Biochemist: How does a small helical binder grip a surface where exposed aromatic rings lie among serines and charged side chains? That is the problem posed by this PEP-CTERM protein-sorting domain-containing protein from Sphaerotilus.

The target sequence is: MNNLGFKNISVLAAAVFALGASVAQAQSIPLNDASFENVDLHAAWGDSTGGASTAPLGGFLGSQYAALDAGESIYQSFTAAVGGLYNVNFWATGDGRSRIFNSLDLNTALGTSGDPMTSWGTAWTAATYSFTAIAGESYHLYFSGKGSPFGVDAVSVAAAVPEPESYAMMLAGLSALGFMARRRKQSQA

The starting minibinder is: GALTEEELLPLLFKKFGEIYMAEDDLYLAEAEGEGAKDRIKELRAKIAKLKKQHNKIYAKYKAARAQ

Here is the predicted structure of the unmutated complex.
């Protein structure tokens, strides 16, 4: 019987979504053209060789994606207003990798999607890695192709460590709503 | 004049791509073992050269940021 679950789940899901959306939006880095839907990716992304392009069809999200041949790379820079742990997320095909650098030290990657042997295969595969940001410092997010065309889509960078007050209030609210929902389900059953 | 930080960044990332490809080739050659001895030596020399070129560009990048 799913009628009781739909009603209670909808109320709880709305509360969680509102709190989660507020926290995620406050901690997300606003990347430009992160889904590669611009006609020309160079409007938002730096291109180390000048050869990077968008593929017009077959993206994971939307229609387009970045296509990087061997040795090609794209990058975007940002400032982290809030320090702490961040996750880099993207979807990938082909052969390549992502790295993140502090703009003050380009000799050492702070995070990477994997060793040089990363192959994502022919189907879109979710990728994630983390790095620690220092408040007020700038970073370069970097993608590089290796052999077969490296496909990149749906890029995001977001803080992984929740703000204490927001998550404490969210957990308290979820606990209260869950407790109340459980009592209502018990009495209705 | 001297290149700006913004002009130097893509040159550095181009070197990253070249080093990435050479390091991957070295990994594969090392997995082959004795039959790839000369290629391993060649790839290590290539990587060392690419890293030197990167460091020269990186020194200019740091100088450009200091302005």
């Amino acid at each position: 019987m799913n009628n009781l679950g739909f009603k209670n789940i909808s109320v709880l899901a709305a509360a969680v979504f509102a709190l989660g959306a507020s926290v995620a939006q406050a901690q997300s880095i606003p990347l430009n053209d992160a889904s590669f839907e611009n006609v020309d990716l160079h409007a938002a992304w730096g291109d180390s060789t000048g050869g990077a392009s968008t593929a017009p069809l077959g993206g994971f999200l939307g229609s387009q994606y970045a296509a990087l041949d061997a040795g090609e790379s794209i990058y975007q820079s940002f400032t982290a207003a809030v320090g702490g742990l961040y996750n880099v997320n993207f979807w990938a095909t082909g052969d390549g990798r992502s790295r993140i650098f502090n703009s003050l030290d380009l000799n050492t990657a702070l995070g990477t999607s994997g060793d040089p042997m990363t192959s994502w295969g022919t189907a879109w595969t979710a990728a994630t890695y983390s790095f620690t940001a220092i408040a007020g410092e700038s970073y370069h997010l970097y993608f590089s192709g290796k052999g077969s065309p490296f496909g990149v889509d749906a890029v995001s960078v977001a803080a992984a460590v929740p703000e204490p007050e927001s998550y404490a209030m969210m957990l308290a609210g979820l606990s209260a709503l869950g407790f109340m929902a459980r009592r209502r389900k018990q009495s209705q059953a | 004049g001297a290149l700006t930080e913004e002009e130097l960044l893509p040159l550095l990332f181009k070197k990253f791509g070249e080093i990435y490809m050479a390091e991957d080739d070295l990994y594969l050659a090392e997995a082959e073992g004795e039959g790839a001895k000369d290629r391993i030596k060649e790839l290590r020399a290539k990587i060392a050269k690419l890293k030197k070129q990167h460091n020269k560009i990186y020194a200019k990048y740091k100088a450009a940021r200091a302005q």

Structural biologist: The binder's first helix crosses the target's strands at Tyr75, Phe101 and Tyr142, while its second follows the target loop from Ser103 to Asn107. Every structure and outcome here is computed, with nothing measured in a lab.

Biochemist: Binder Pro10, in the first helix, rests on target Tyr75. What does Pro10→Ala do?

Structural biologist: Predicted affinity rises, making this the best design so far. Alanine only grazes target Ser48 and Tyr75, so the benefit may come from a more regular helix, since proline lacks a backbone NH for hydrogen bonding.

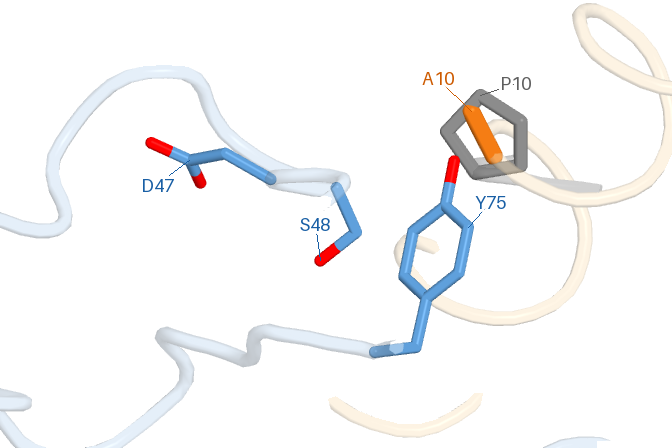
Pro10→Ala near Asp47, Ser48 and Tyr75, with the old side chain gray, the new one orange and target residues blue. Throughout, dashed lines are the polar contacts of just the one model drawn; a bond that most other predictions lack is treated as absent in the text.

Biochemist: Along that helix, Leu12 just brushes target Leu106. What about Leu12→Asn?

Structural biologist: This mutant ranks far worse, and leucine stays. No reliable pose emerges, and losing so faint a contact hardly explains the drop.

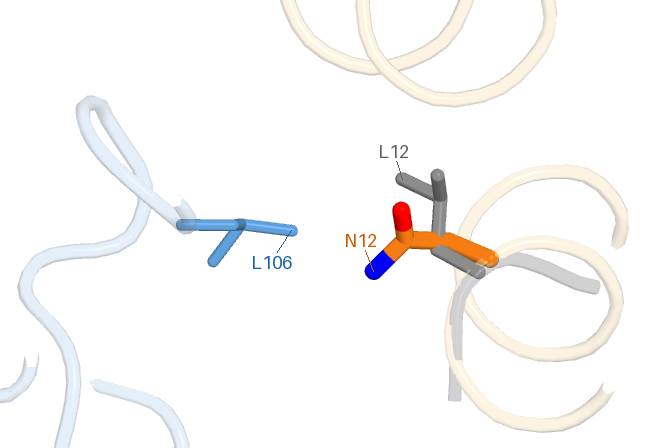
Leu12→Asn near target Leu106, with the mutant overlaid on the earlier pose.

Biochemist: Lys14 lies against target Ser48, and second-helix His54 grazes target Asn107. Suppose we combine Lys14→Arg and His54→Arg?

Structural biologist: Predicted binding is improved, and both carry forward. Arg14 still meets Ser48, while Arg54 finds no stable partner. Elsewhere, binder Leu12 settles onto target Leu106 and binder Asp24 forms a salt bridge with target Arg97, though binder Tyr61 and Arg65 lose hydrogen bonds. This mutant alone cannot apportion the credit.

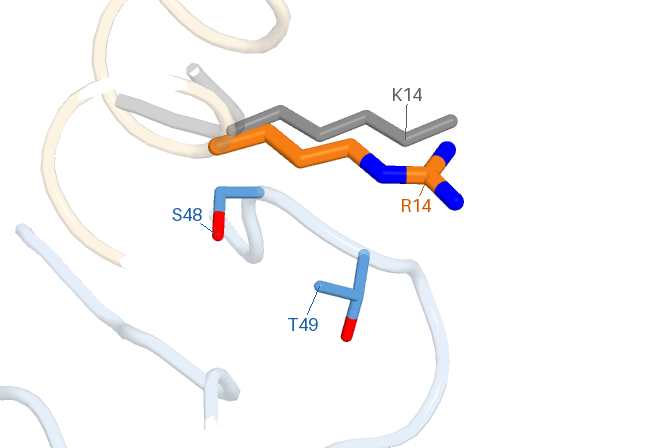
Lys14→Arg beside target Ser48 and Thr49.

Biochemist: Second-helix Tyr58 contacts target Leu106 and Asn107, hydrogen-bonding to the Leu106 backbone. How does Tyr58→Phe fare with Arg14→Tyr, beside target Ser48?

Structural biologist: Predicted affinity falls sharply, so neither is kept. Tyr14 touches target Ser48 and Thr49, while Phe58 lies against target Asp105 and Leu106 without the hydrogen bond. I suspect the missing hydroxyl, but either substitution could be responsible.

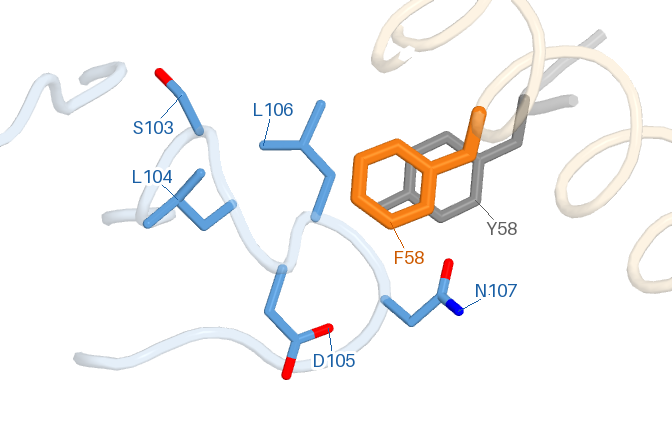
Tyr58→Phe beside the target loop from Ser103 to Asn107.

Biochemist: In the first helix, Tyr20 sits against target Arg97 and Tyr142, and Asp25 pairs with target Lys146. What follows from Tyr20→Phe with Asp25→Tyr?

Structural biologist: The pair ranks far worse and is dropped. No dependable pose is predicted. Removing a hydroxyl or a negative charge beside these basic residues could each be costly.

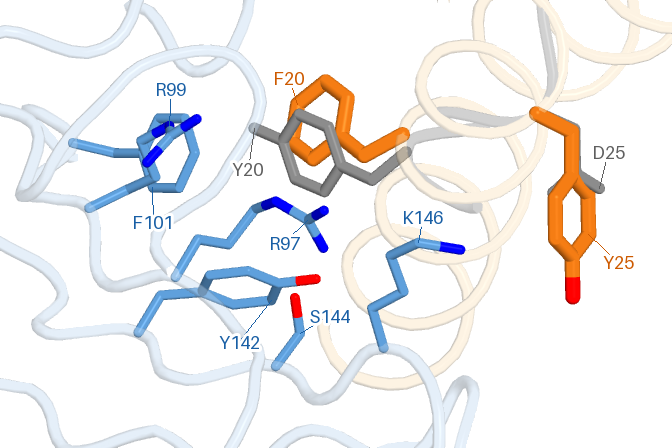
Tyr20→Phe and Asp25→Tyr, overlaid on the earlier pose, near target Arg97, Tyr142 and Lys146.

Biochemist: Arg65, ending the second helix, touches target Ser103 and hydrogen-bonds to its backbone. And Arg65→Phe?

Structural biologist: Predicted binding is essentially unchanged, so arginine remains. Phenylalanine makes no lasting target contact, suggesting that this peripheral hydrogen bond contributes little.

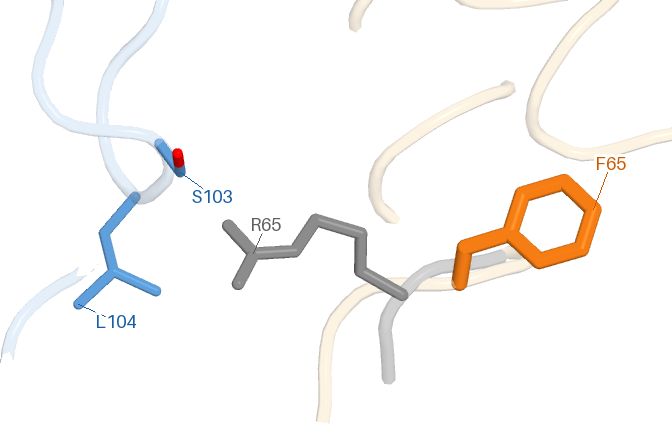
Arg65→Phe near target Ser103 and Leu104.

Biochemist: Ala10 only skims target Ser48 and Tyr75. What happens with Ala10→His?

Structural biologist: Predicted affinity is lower, and alanine stays. Histidine does reach Ser48, but a bulky ring may sit awkwardly against that target loop.

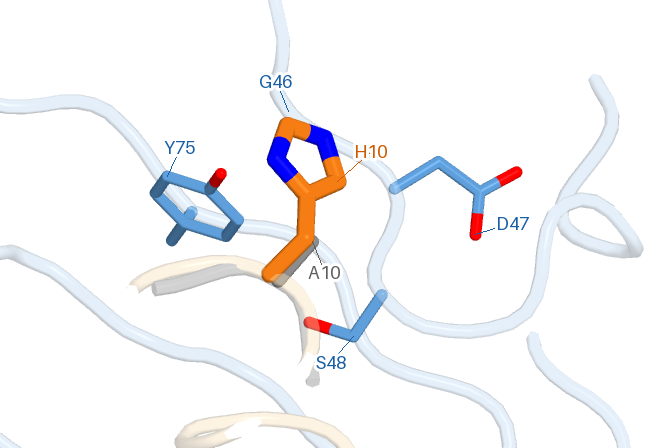
Ala10→His near target Asp47, Ser48 and Tyr75.

Biochemist: First-helix Phe16 leans on target Phe101 and Leu106. How about Phe16→Asp?

Structural biologist: It ranks worse and is set aside. Aspartate only grazes target Tyr142, and binder Asp24 switches its salt bridge from target Arg97 to Lys146. A carboxylate probably pays for shedding water beside these hydrophobic residues.

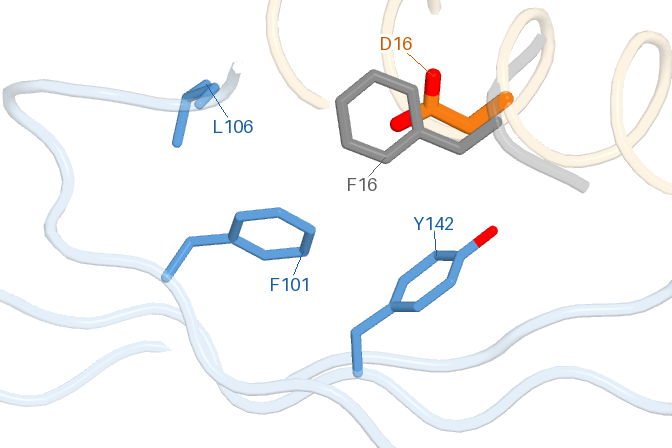
Phe16→Asp among target Phe101, Leu106 and Tyr142.

Biochemist: Take Tyr20→Met, where the ring lies against target Arg97 and Tyr142.

Structural biologist: Predicted binding is greatly reduced, so tyrosine stays. Methionine touches both residues and target Arg99 too, so the contacts don't explain it. Perhaps a flat, hydroxyl-bearing ring suits the arginines better than a flexible chain does.

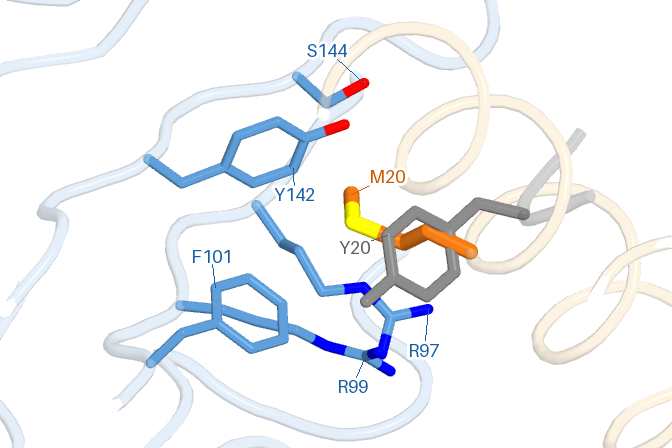
Tyr20→Met near target Arg97, Arg99 and Tyr142.

Biochemist: Arg14 contacts target Ser48. What does the reversal, Arg14→Lys, show?

Structural biologist: The ranking is about the same, and arginine is retained. Lysine makes the same contact, so either seems suitable. That points to His54→Arg as the likelier source of the earlier paired gain.

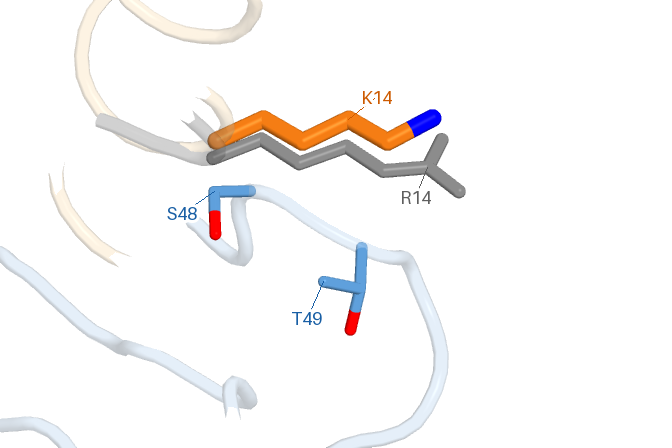
Arg14→Lys beside target Ser48 and Thr49.

Biochemist: Late in the first helix, Tyr27 brushes target Pro116. What comes of Tyr27→Ala?

Structural biologist: Predicted affinity holds about level, and the best design so far stands. Alanine has no consistent target contact, while binder Tyr20 gains a hydrogen bond to target Arg99. The ring at 27 appears dispensable here.

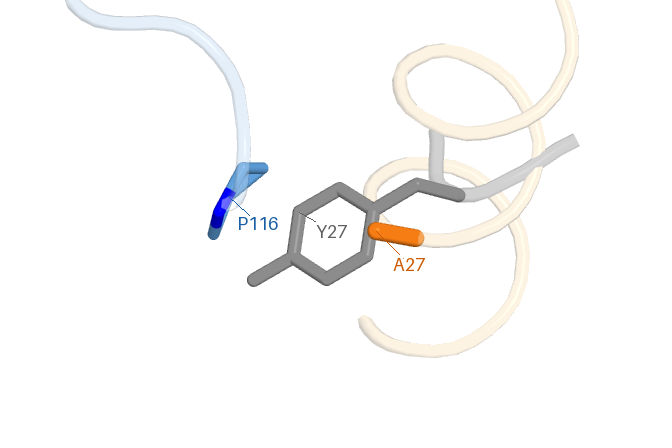
Tyr27→Ala near target Pro116.

Biochemist: First-helix Asp24 pairs with target Arg97 and touches Lys146. Consider Asp24→Ser together with Tyr27→Leu, by target Pro116.

Structural biologist: Predicted affinity is much lower, and both are discarded. Neither new residue holds a target contact, and binder Tyr20 leaves target Arg97 and Tyr142. Since 27 tolerates alanine, the lost salt bridge is the likelier cause, though leucine's effect isn't isolated.

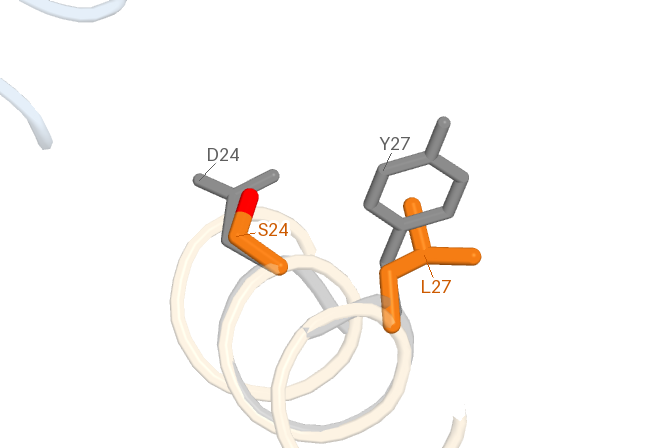
Asp24→Ser and Tyr27→Leu, with the old binder overlaid on the new pose and no target residue near enough to draw.

Biochemist: Back at Ala10, lightly touching target Ser48 and Tyr75, what about Ala10→Tyr?

Structural biologist: That ranks far worse, leaving alanine in place. Tyrosine presses against target Asp47 and Ser48. Together with histidine, it suggests that larger rings increasingly crowd this loop.

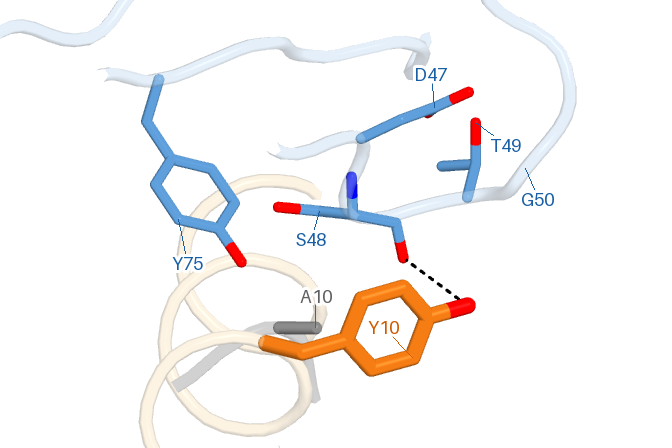
Ala10→Tyr near target Asp47, Ser48 and Tyr75.

Biochemist: First-helix Phe13 nestles among target Tyr75, Phe101, His140 and Tyr142, and Tyr58 holds the target loop at Leu106 and Asn107. How do Phe13→Ile and Tyr58→Ile fare together?

Structural biologist: Predicted affinity falls steeply, so neither survives. Ile13 touches target Ser48, Tyr75 and Tyr142 but misses Phe101 and His140. Ile58 still meets the loop, without the hydrogen bond. Poorer filling of the aromatic patch and the lost hydroxyl may both contribute.

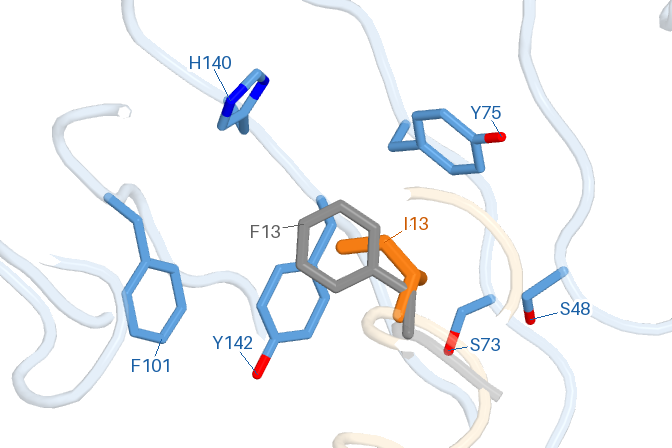
Phe13→Ile among target Tyr75, Phe101, His140 and Tyr142.

Biochemist: Leu12 now rests against target Leu106. What does Leu12→Asn do in this background?

Structural biologist: This time predicted affinity is higher, giving a new best design so far. Asn12 keeps the Leu106 contact, and binder Arg54 gains hydrogen bonds to target Asn107 and the Leu106 backbone. The two backgrounds differ only at 14 and 54, so asparagine may need Arg54 working on the same loop.

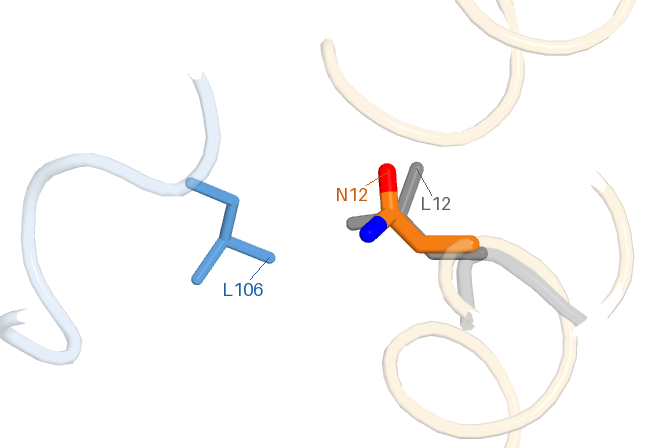
Leu12→Asn beside target Leu106.

Biochemist: Tyr58 still touches target Leu106 and Asn107 and bonds to the Leu106 backbone. And Tyr58→Phe by itself?

Structural biologist: Predicted binding is severely reduced, and tyrosine stays. The mutant has no trustworthy pose. Only the hydroxyl is removed, which suggests that it anchors the second helix to the target backbone.

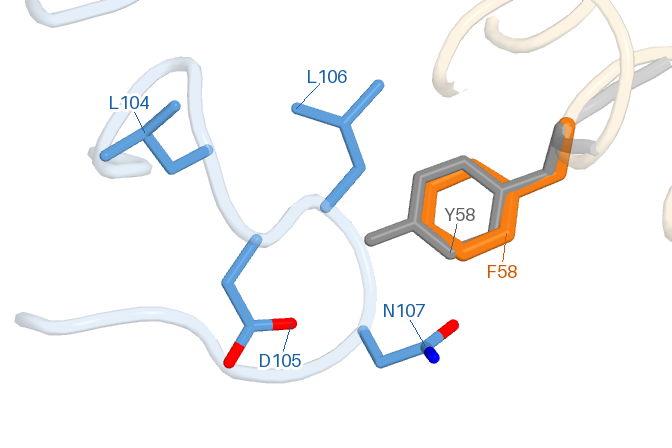
Tyr58→Phe, overlaid on the earlier pose, beside target Leu104 to Asn107.

Biochemist: Phe16 now contacts target Arg99, Phe101 and Tyr142. What about Phe16→Thr?

Structural biologist: It ranks better and is kept. Threonine only skims target Phe101, Asn107 and Tyr142, but binder Asn12 gains a hydrogen bond to Asn107, and the binder's Gly17 backbone gains one to Tyr142. A small, neutral residue may let the helix settle without aspartate's charge penalty, although aspartate was tried in a different background.

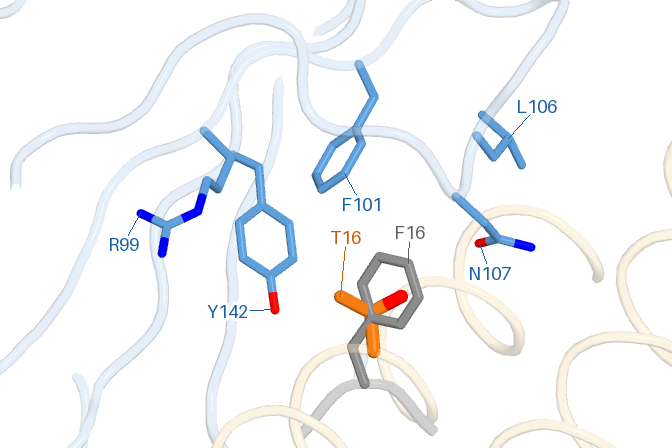
Phe16→Thr near target Arg99, Phe101, Asn107 and Tyr142.

Biochemist: Which design comes out best overall?

Structural biologist: That one, carrying Pro10→Ala, Leu12→Asn, Lys14→Arg, Phe16→Thr and His54→Arg. It ranks far better than the start, with a confidently predicted interface.

Its sequence is: GALTEEELLALNFRKTGEIYMAEDDLYLAEAEGEGAKDRIKELRAKIAKLKKQRNKIYAKYKAARAQ

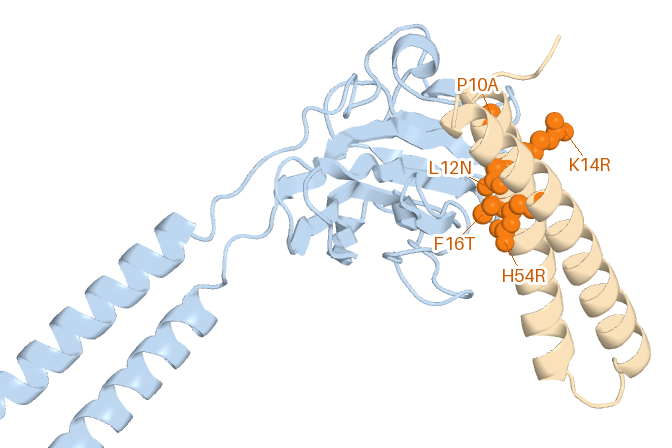
The final complex, with the target pale blue, the binder pale orange and side chains that differ from the start as orange spheres.

Biochemist: So what does this target want from a binder?

Structural biologist: The predictions favor Tyr58 bonding to the target's loop backbone, at Leu104 in the final model, and Tyr20 against target Arg97, Arg99 and Tyr142. They also point to Phe13 in the aromatic patch and Asp24 paired with target Arg97, though those two were changed only alongside other substitutions.

Around these, they favor alanine at binder position 10, arginine or lysine at 14, and Asn12 with Arg54, both bonding to target Asn107. In that setting, small, neutral threonine suits 16. Positions 27 and 65 seem forgiving. They argue against proline or bulky rings at 10, aspartate at 16, methionine at 20, and losing the hydroxyl at 58.